# Reading a minibinder interface on a bacterial glyoxalase-like protein

A loop tryptophan was the landmark of this site on a bacterial glyoxalase-like domain-containing protein, where leucine-rich helices met a patch of β-sheet. Both helices of a 65-residue minibinder touched it.

Target sequence: MTGKIGNITFDCANPRELSQFWAAVLEYEWQDWPPPLKEQLLASGLTEADLEEKSVAMDPTGVGQRLFFQRVPEGKVAKNRVHLDINPRTDRKATPDEIDAEKDRIVALGATVDHLHDAEWGGLREYHYVMLDPEGNEFCIH

Starting binder: MTERERDRRDAARYARMLAEIARRMVRILRNRDGGAAATSKFMFLLDGYQELYPRWRQIKQRLAQ

The two are predicted to dock like this:
């Protein structure tokens, strides 16, 4: 038995909004606080704003890793040294047209394109987008 | 000890555990600590709540019958 990735955490400025973006990208679901817990936290004197400090997006199938989002005061000052790859399909390698369509869908959700990498060498073609999420975190589509 | 007496003891124990989890979550949220250790503790607490709350509810439902 070997270890698996459990949670992937994003430090961010807007946890609710970023969690909803990534939920839409991955066809996950944004998860609100369990209602009885939410009631307890508010009764303790926390505000709705306090509850927005953290947010969760979860795969409803139970297969994908849970995404956890938390507010931090520091902004992004350099490129991320870990980034995710998004595949438009899982059953075979996506074509450039399928990758373009996924890029368009994700831009419509709030991402921006940083650049396209399209290169041929030795009869092989590299075709992927480097994207920025709404908070400027790099990720790829391929 | 009868089944019902055991259920009452377990319900009280789960209630205390759930209350402690909530208190620790309040502390983390108020501190606004985004460090890796605080993140790990928070997720442990949330997972614990989601595990224990349904068990507590099941016992409470049996006791109400």
């Amino acid at each position: 038995m070997t270890g698996k990735i459990g949670n992937i955490t994003f430090d961010c400025a807007n946890p609710r909004e970023l969690s909803q973006f990534w939920a839409a990208v991955l066809e996950y679901e944004w998860q609100d606080w369990p209602p009885p817990l939410k009631e307890q936290l508010l009764a303790s004197g926390l505000t709705e704003a306090d509850l927005e400090e953290k947010s969760v997006a979860m795969d409803p199938t139970g297969v994908g890793q849970r995404l956890f989002f938390q507010r931090v005061p520091e902004g992004k000052v350099a490129k991320n040294r870990v980034h995710l790859d998004i595949n438009p399909r899982t059953d075979r390698k996506a074509t450039p047209d399928e990758i373009d369509a996924e890029k368009d869908r994700i831009v419509a959700l709030g991402a921006t394109v940083d650049h396209l990498h399209d290169a041929e060498w030795g009869g092989l073609r590299e075709y992927h987008y480097v994207m920025l999420d709404p908070e400027g975190n790099e990720f790829c589509i391929h | 000890m009868t089944e019902r007496e055991r259920d009452r003891r377990d319900a009280a124990r789960y209630a205390r555990m759930l209350a402690e989890i909530a208190r620790r979550m309040v502390r983390i949220l108020r501190n606004r600590d985004g460090g890796a250790a605080a993140t790990s503790k928070f997720m442990f607490l949330l997972d614990g709540y989601q595990e224990l709350y349904p068990r507590w509810r099941q016992i409470k439902q049996r006791l109400a019958q």

All structures and binding changes here were predicted by computation, and none was measured. Each mutant was made from, and compared with, the best design so far, called the incumbent.

## 1. R32K

The predicted affinity of the R32K mutant came out about even with that of the starting design. In the loop between the binder's helices, R32 had formed salt bridges with target D50 and E53 while sitting near the like charge of target R71. Lysine kept only the D50 bridge, so lost attraction may have been offset by reduced repulsion. Arginine stayed.

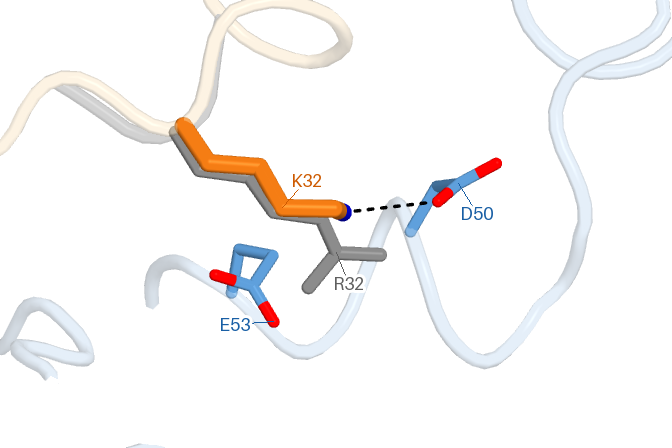
R32K beside target D50 and E53, with the old side chain gray, the new one orange and target residues blue. In every panel, a dashed line is a polar contact in that particular model; a bond that most other predictions lack is treated as absent in the text.

## 2. Q50Y

With Q50Y, affinity was expected to hold steady. The glutamine, on the binder's second helix, had only grazed target P34 and R66. Tyrosine settled against P34, as did binder Y49, but Y49 lost its hydrogen bond to target Q40. The trade apparently brought nothing, and the incumbent stood.

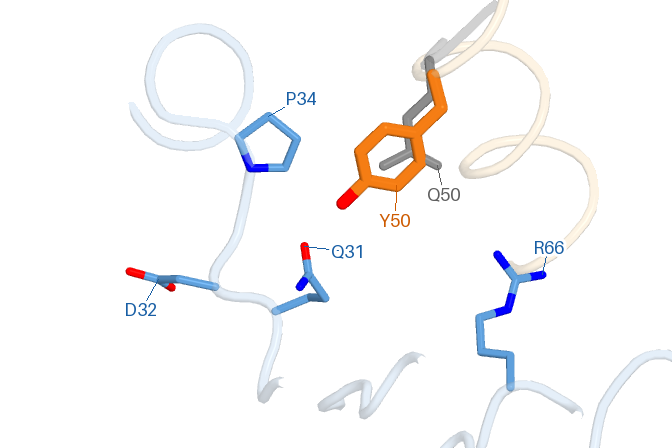
Q50Y with target Q31, D32, P34 and R66.

## 3. Y53Q

For modelled binding, Y53Q was neutral, and it was not kept. Tyrosine and glutamine both rested on target P36, which suggested that this second-helix contact did not need an aromatic ring.

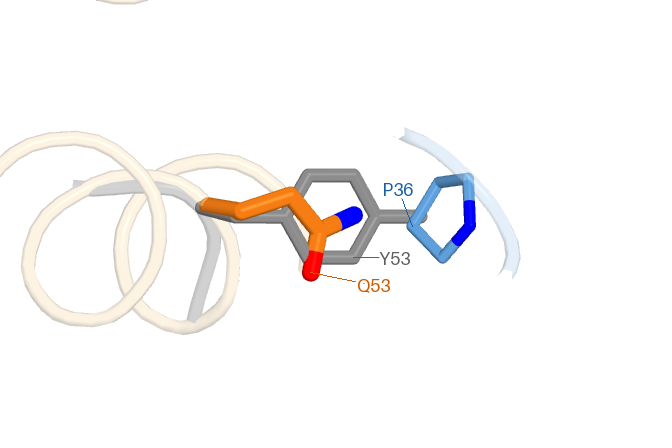
Y53Q next to target P36.

## 4. R32N

Predicted binding held with R32N. The short, neutral asparagine gave up the salt bridges to target D50 and E53, but also removed the positive charge near target R71. Loop salt bridges often contribute little because water competes for the charges, which may have applied here. The starting design remained the incumbent.

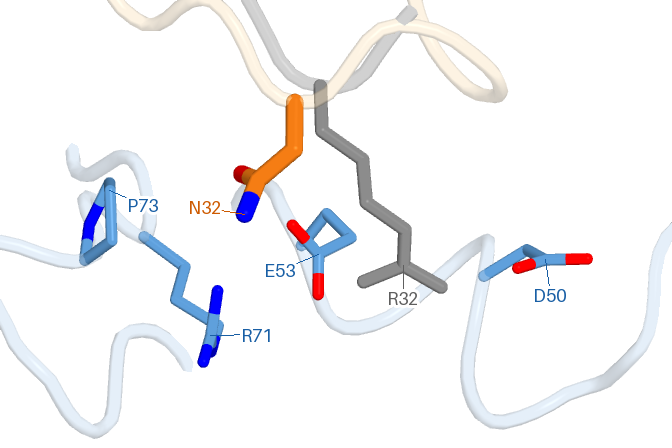
R32N among target D50, E53, R71 and P73.

## 5. A22V

A22V left the binder's computed hold on the target tighter, and the mutant became the incumbent. Alanine, on the first helix, had scarcely reached target L37, Q40 and L41. Valine made proper contact with Q40, while binder L29 gained contact with target L41 and binder Y49 with target P36. The extra nonpolar bulk probably filled a gap and helped seat both helices.

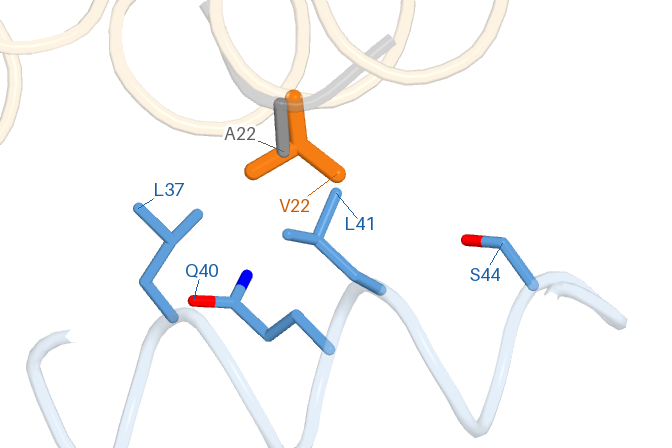
A22V facing target L37, Q40, L41 and S44.

## 6. L29Y

Set against the new incumbent, L29Y came out level in predicted affinity. The first-helix leucine had nestled among target W33, L41, L46 and K54. Tyrosine hydrogen-bonded to W33 and lay against target L46, D50, L51 and K54. However, binder R30 lost its packing against target L46, and binder R32 its packing against target E53. Gains and losses seemed to cancel, and leucine stayed.

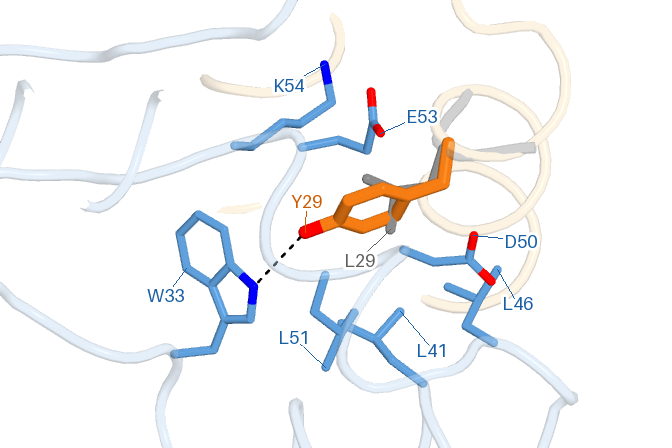
L29Y with target W33, L41, L46, D50, L51, E53 and K54.

## 7. R32K

When the binder carried R32K alongside V22, its affinity was again predicted to stay much the same. This time lysine preserved the salt bridges to both target D50 and E53, without the close approach to target R71. Even that tidier arrangement gave no clear advantage, and it was not adopted.

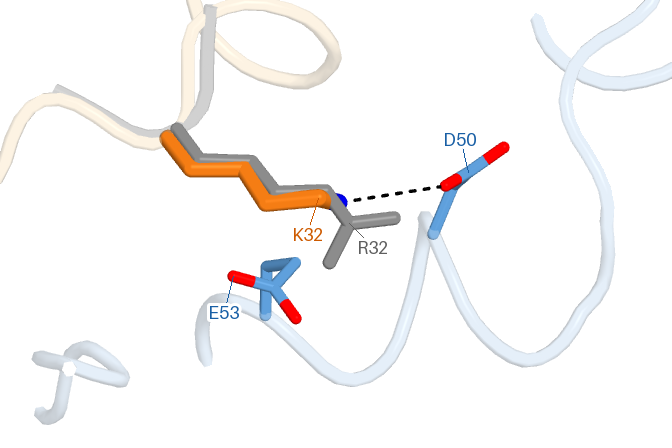
R32K near target D50 and E53.

## 8. Y49W

Y49W was neutral for computed binding and was set aside. On the second helix, tyrosine had covered target P36, L37 and Q40, hydrogen-bonding to Q40 and the L37 backbone. Tryptophan covered target P34, P36 and L37 and kept a bond to Q40, while binder Q50 lost contact with P34. One large aromatic with a hydrogen-bond donor apparently could replace another.

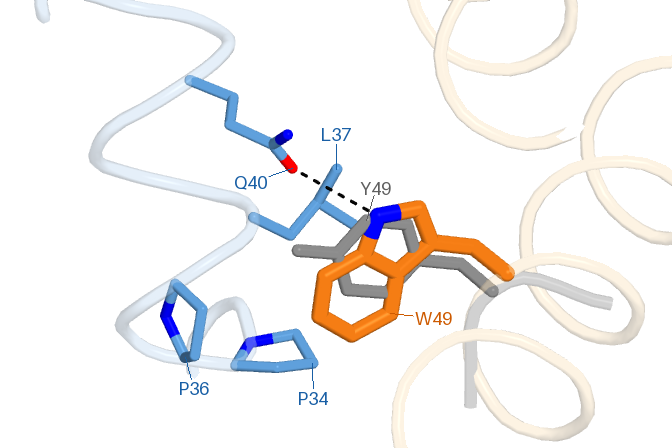
Y49W against target P34, P36, L37 and Q40.

## 9. M25G

Modelled binding worsened with M25G. Methionine had reached from the first helix to target L37, whereas glycine made no lasting contact. Losing that hydrophobic contact was the likely cost, although glycine's flexibility can also destabilize a helix. Methionine was retained.

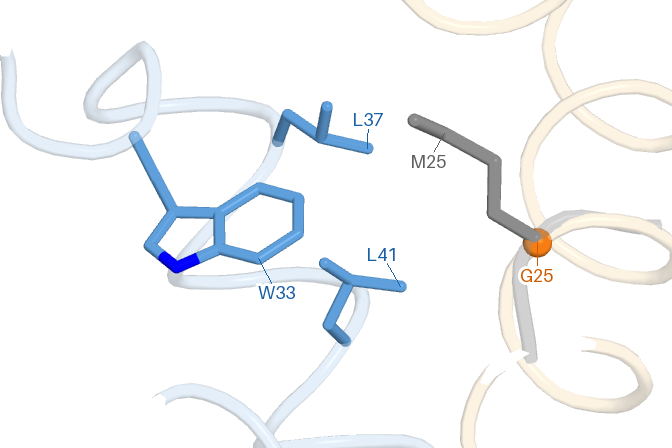
M25G with target W33, L37 and L41.

## 10. V22T

V22T left the predicted grip looser than the incumbent's. Valine had fitted against target Q40, but threonine only brushed target L37, Q40 and L41, and binder Y49 lost contact with target P36. The two side chains are nearly the same shape, so the swap of a methyl for a hydroxyl pointed to polarity as the problem.

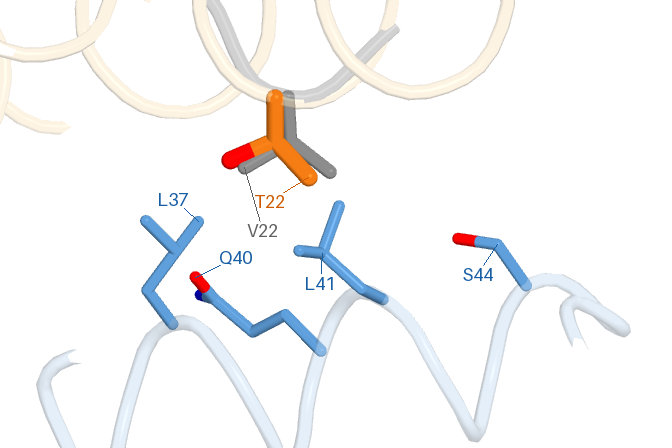
V22T beside target L37, Q40, L41 and S44.

## 11. V22S

The V22S mutant came out far behind the incumbent in predicted affinity. Serine hardly met target Q40 and L41, and binder L29, Y49 and Q50 lost their respective contacts with target L41, P36 and P34. Being both smaller and more polar than valine probably compounded the damage. V22 stayed.

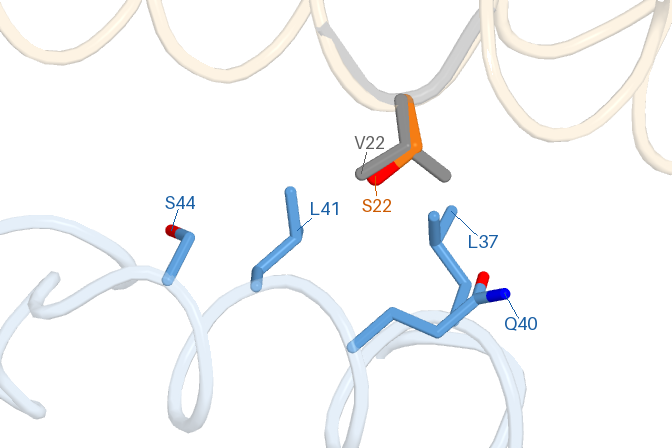
V22S facing target L37, Q40, L41 and S44.

## 12. M43W

With M43W in the binder, affinity was expected to remain about where it was. The second-helix methionine had lain on the target's sheet at N7 and F68. Tryptophan kept F68 and exchanged N7 for target V56, so the surface seemed to accommodate extra bulk without rewarding it. The incumbent was unchanged.

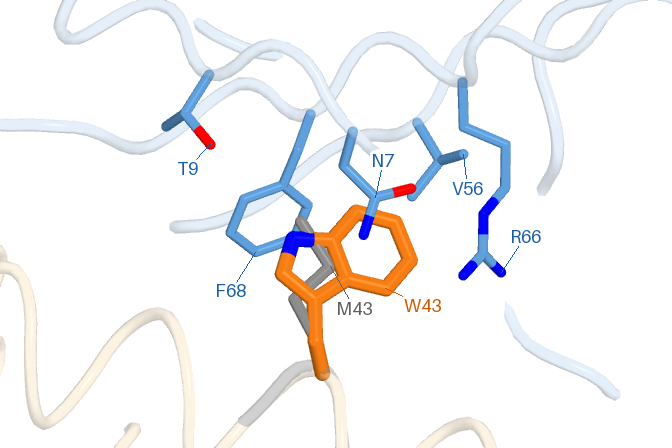
M43W over target N7, T9, V56, R66 and F68.

## 13. M43L

For predicted binding, M43L was beneficial, and it joined V22 in the incumbent. Leucine touched target N7 and F68 just as methionine had, so the contacts did not explain the gain. One possibility was that leucine, with fewer rotatable bonds, gave up less freedom on binding.

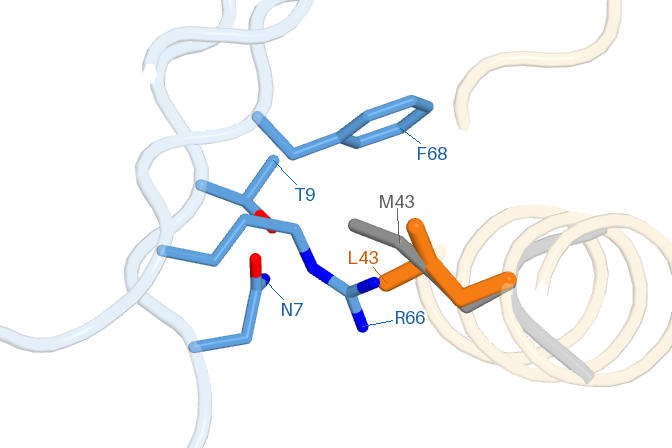
M43L over target N7, T9, R66 and F68.

## 14. Y49W

Computed binding held when Y49W was tried with L43 present. Tryptophan again added target P34, kept P36, L37 and the Q40 hydrogen bond, and lost the bond to the L37 backbone. It looked like the same even exchange as before, and tyrosine stayed.

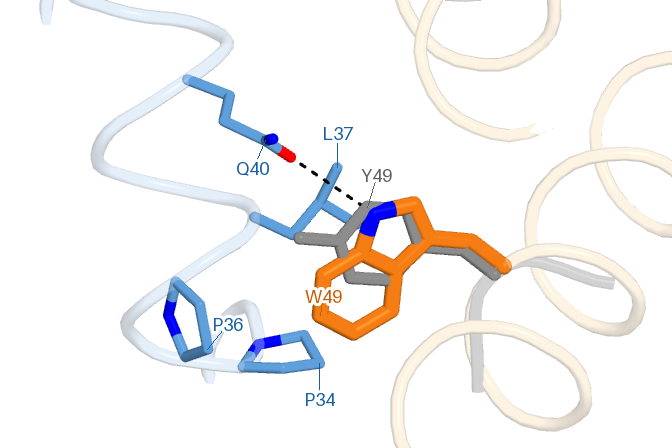
Y49W beside target P34, P36, L37 and Q40.

## 15. G34T

G34T tightened the modelled hold on the target and was carried forward with V22 and L43. The binder's loop glycine had offered only a backbone hydrogen bond to target Q70. Threonine preserved it and added side-chain contact with target Q70 and V72, which plausibly accounted for the gain.

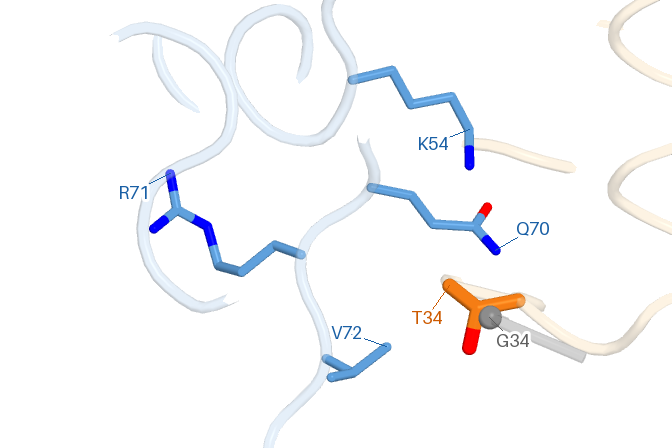
G34T with target K54, Q70, R71 and V72.

## 16. V22R

In predicted affinity, V22R fell behind the incumbent and was dropped. Arginine kept valine's contact with target Q40, hydrogen-bonded to it and reached target L37, but binder L29 lost target L41. The new contacts may not have repaid the cost of placing a long, charged side chain beside the target's leucines.

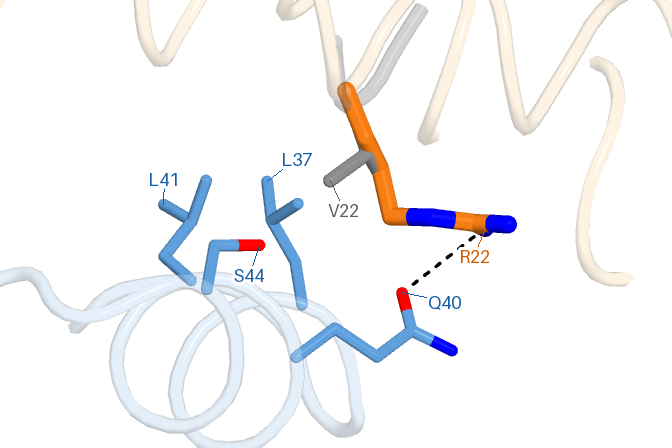
V22R near target L37, Q40, L41 and S44.

## 17. Y49V

With Y49V, the binder's affinity was predicted to fall sharply. Valine touched only target L37, giving up tyrosine's hydrogen bonds and its reach to target P36 and Q40. Binder L43 also lost target R66, and binder Q50 lost target P34. Since tryptophan had been tolerated, the position seemed to need size, hydrogen bonding or both, and Y49 stayed.

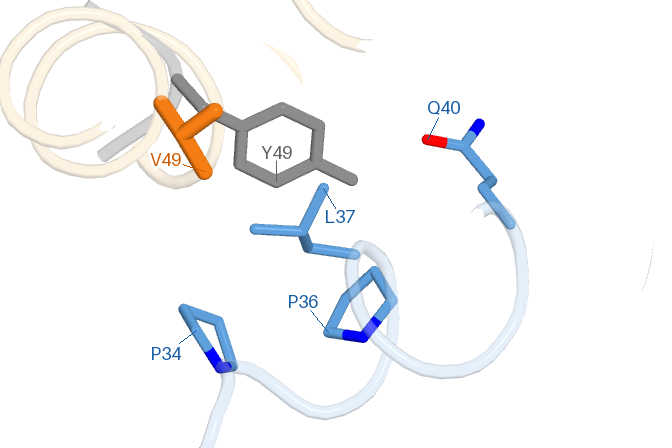
Y49V with target P34, P36, L37 and Q40.

## 18. T39S

T39S was detrimental to computed binding and was not kept. Serine, on the second helix, still touched target F68 but lost threonine's hydrogen bond to target Q70. Binder T34 also lost its bond and packing with Q70, and a new backbone bond from binder D33 to target K54 evidently did not compensate. Both side chains have a hydroxyl, so threonine's methyl may have served to orient it.

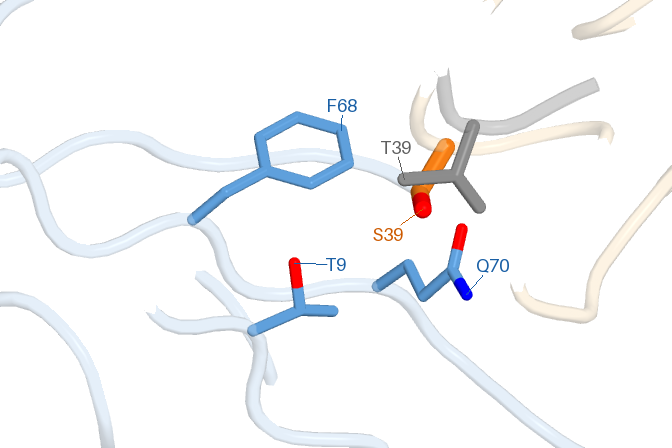
T39S beside target T9, F68 and Q70.

## What this target wants from a binder

The best design overall combined A22V, G34T and M43L, and its predicted binding was far better than that of the start.

Final binder: MTERERDRRDAARYARMLAEIVRRMVRILRNRDTGAAATSKFLFLLDGYQELYPRWRQIKQRLAQ

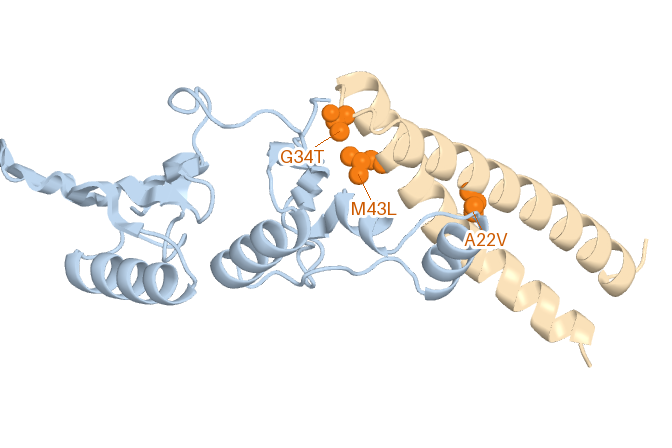
The final complex, with the target pale blue, the binder pale orange and side chains that differ from the start as orange spheres.

Against the target's helical patch of P36, L37, Q40 and L41, the predictions favored a compact, nonpolar valine at binder position 22, a hydrophobic side chain such as methionine at 25, and a large, hydrogen-bonding aromatic at 49. On the sheet side they favored leucine at 43, over target N7 and F68, and threonines at 34 and 39, both engaging target Q70.

Binder positions 29, 32, 50 and 53 tolerated the substitutions tried, even the removal of salt bridges at 32. Binder F42 lay against target W33, K54 and F68, and binder D47 paired with target R66, but neither was varied, so their importance remained untested.

The predictions argued against polar or charged residues at 22, glycine at 25, serine at 39 and a small side chain such as valine at 49. They also cautioned against judging a substitution by its own new contacts, since neighboring residues often lost theirs in exchange.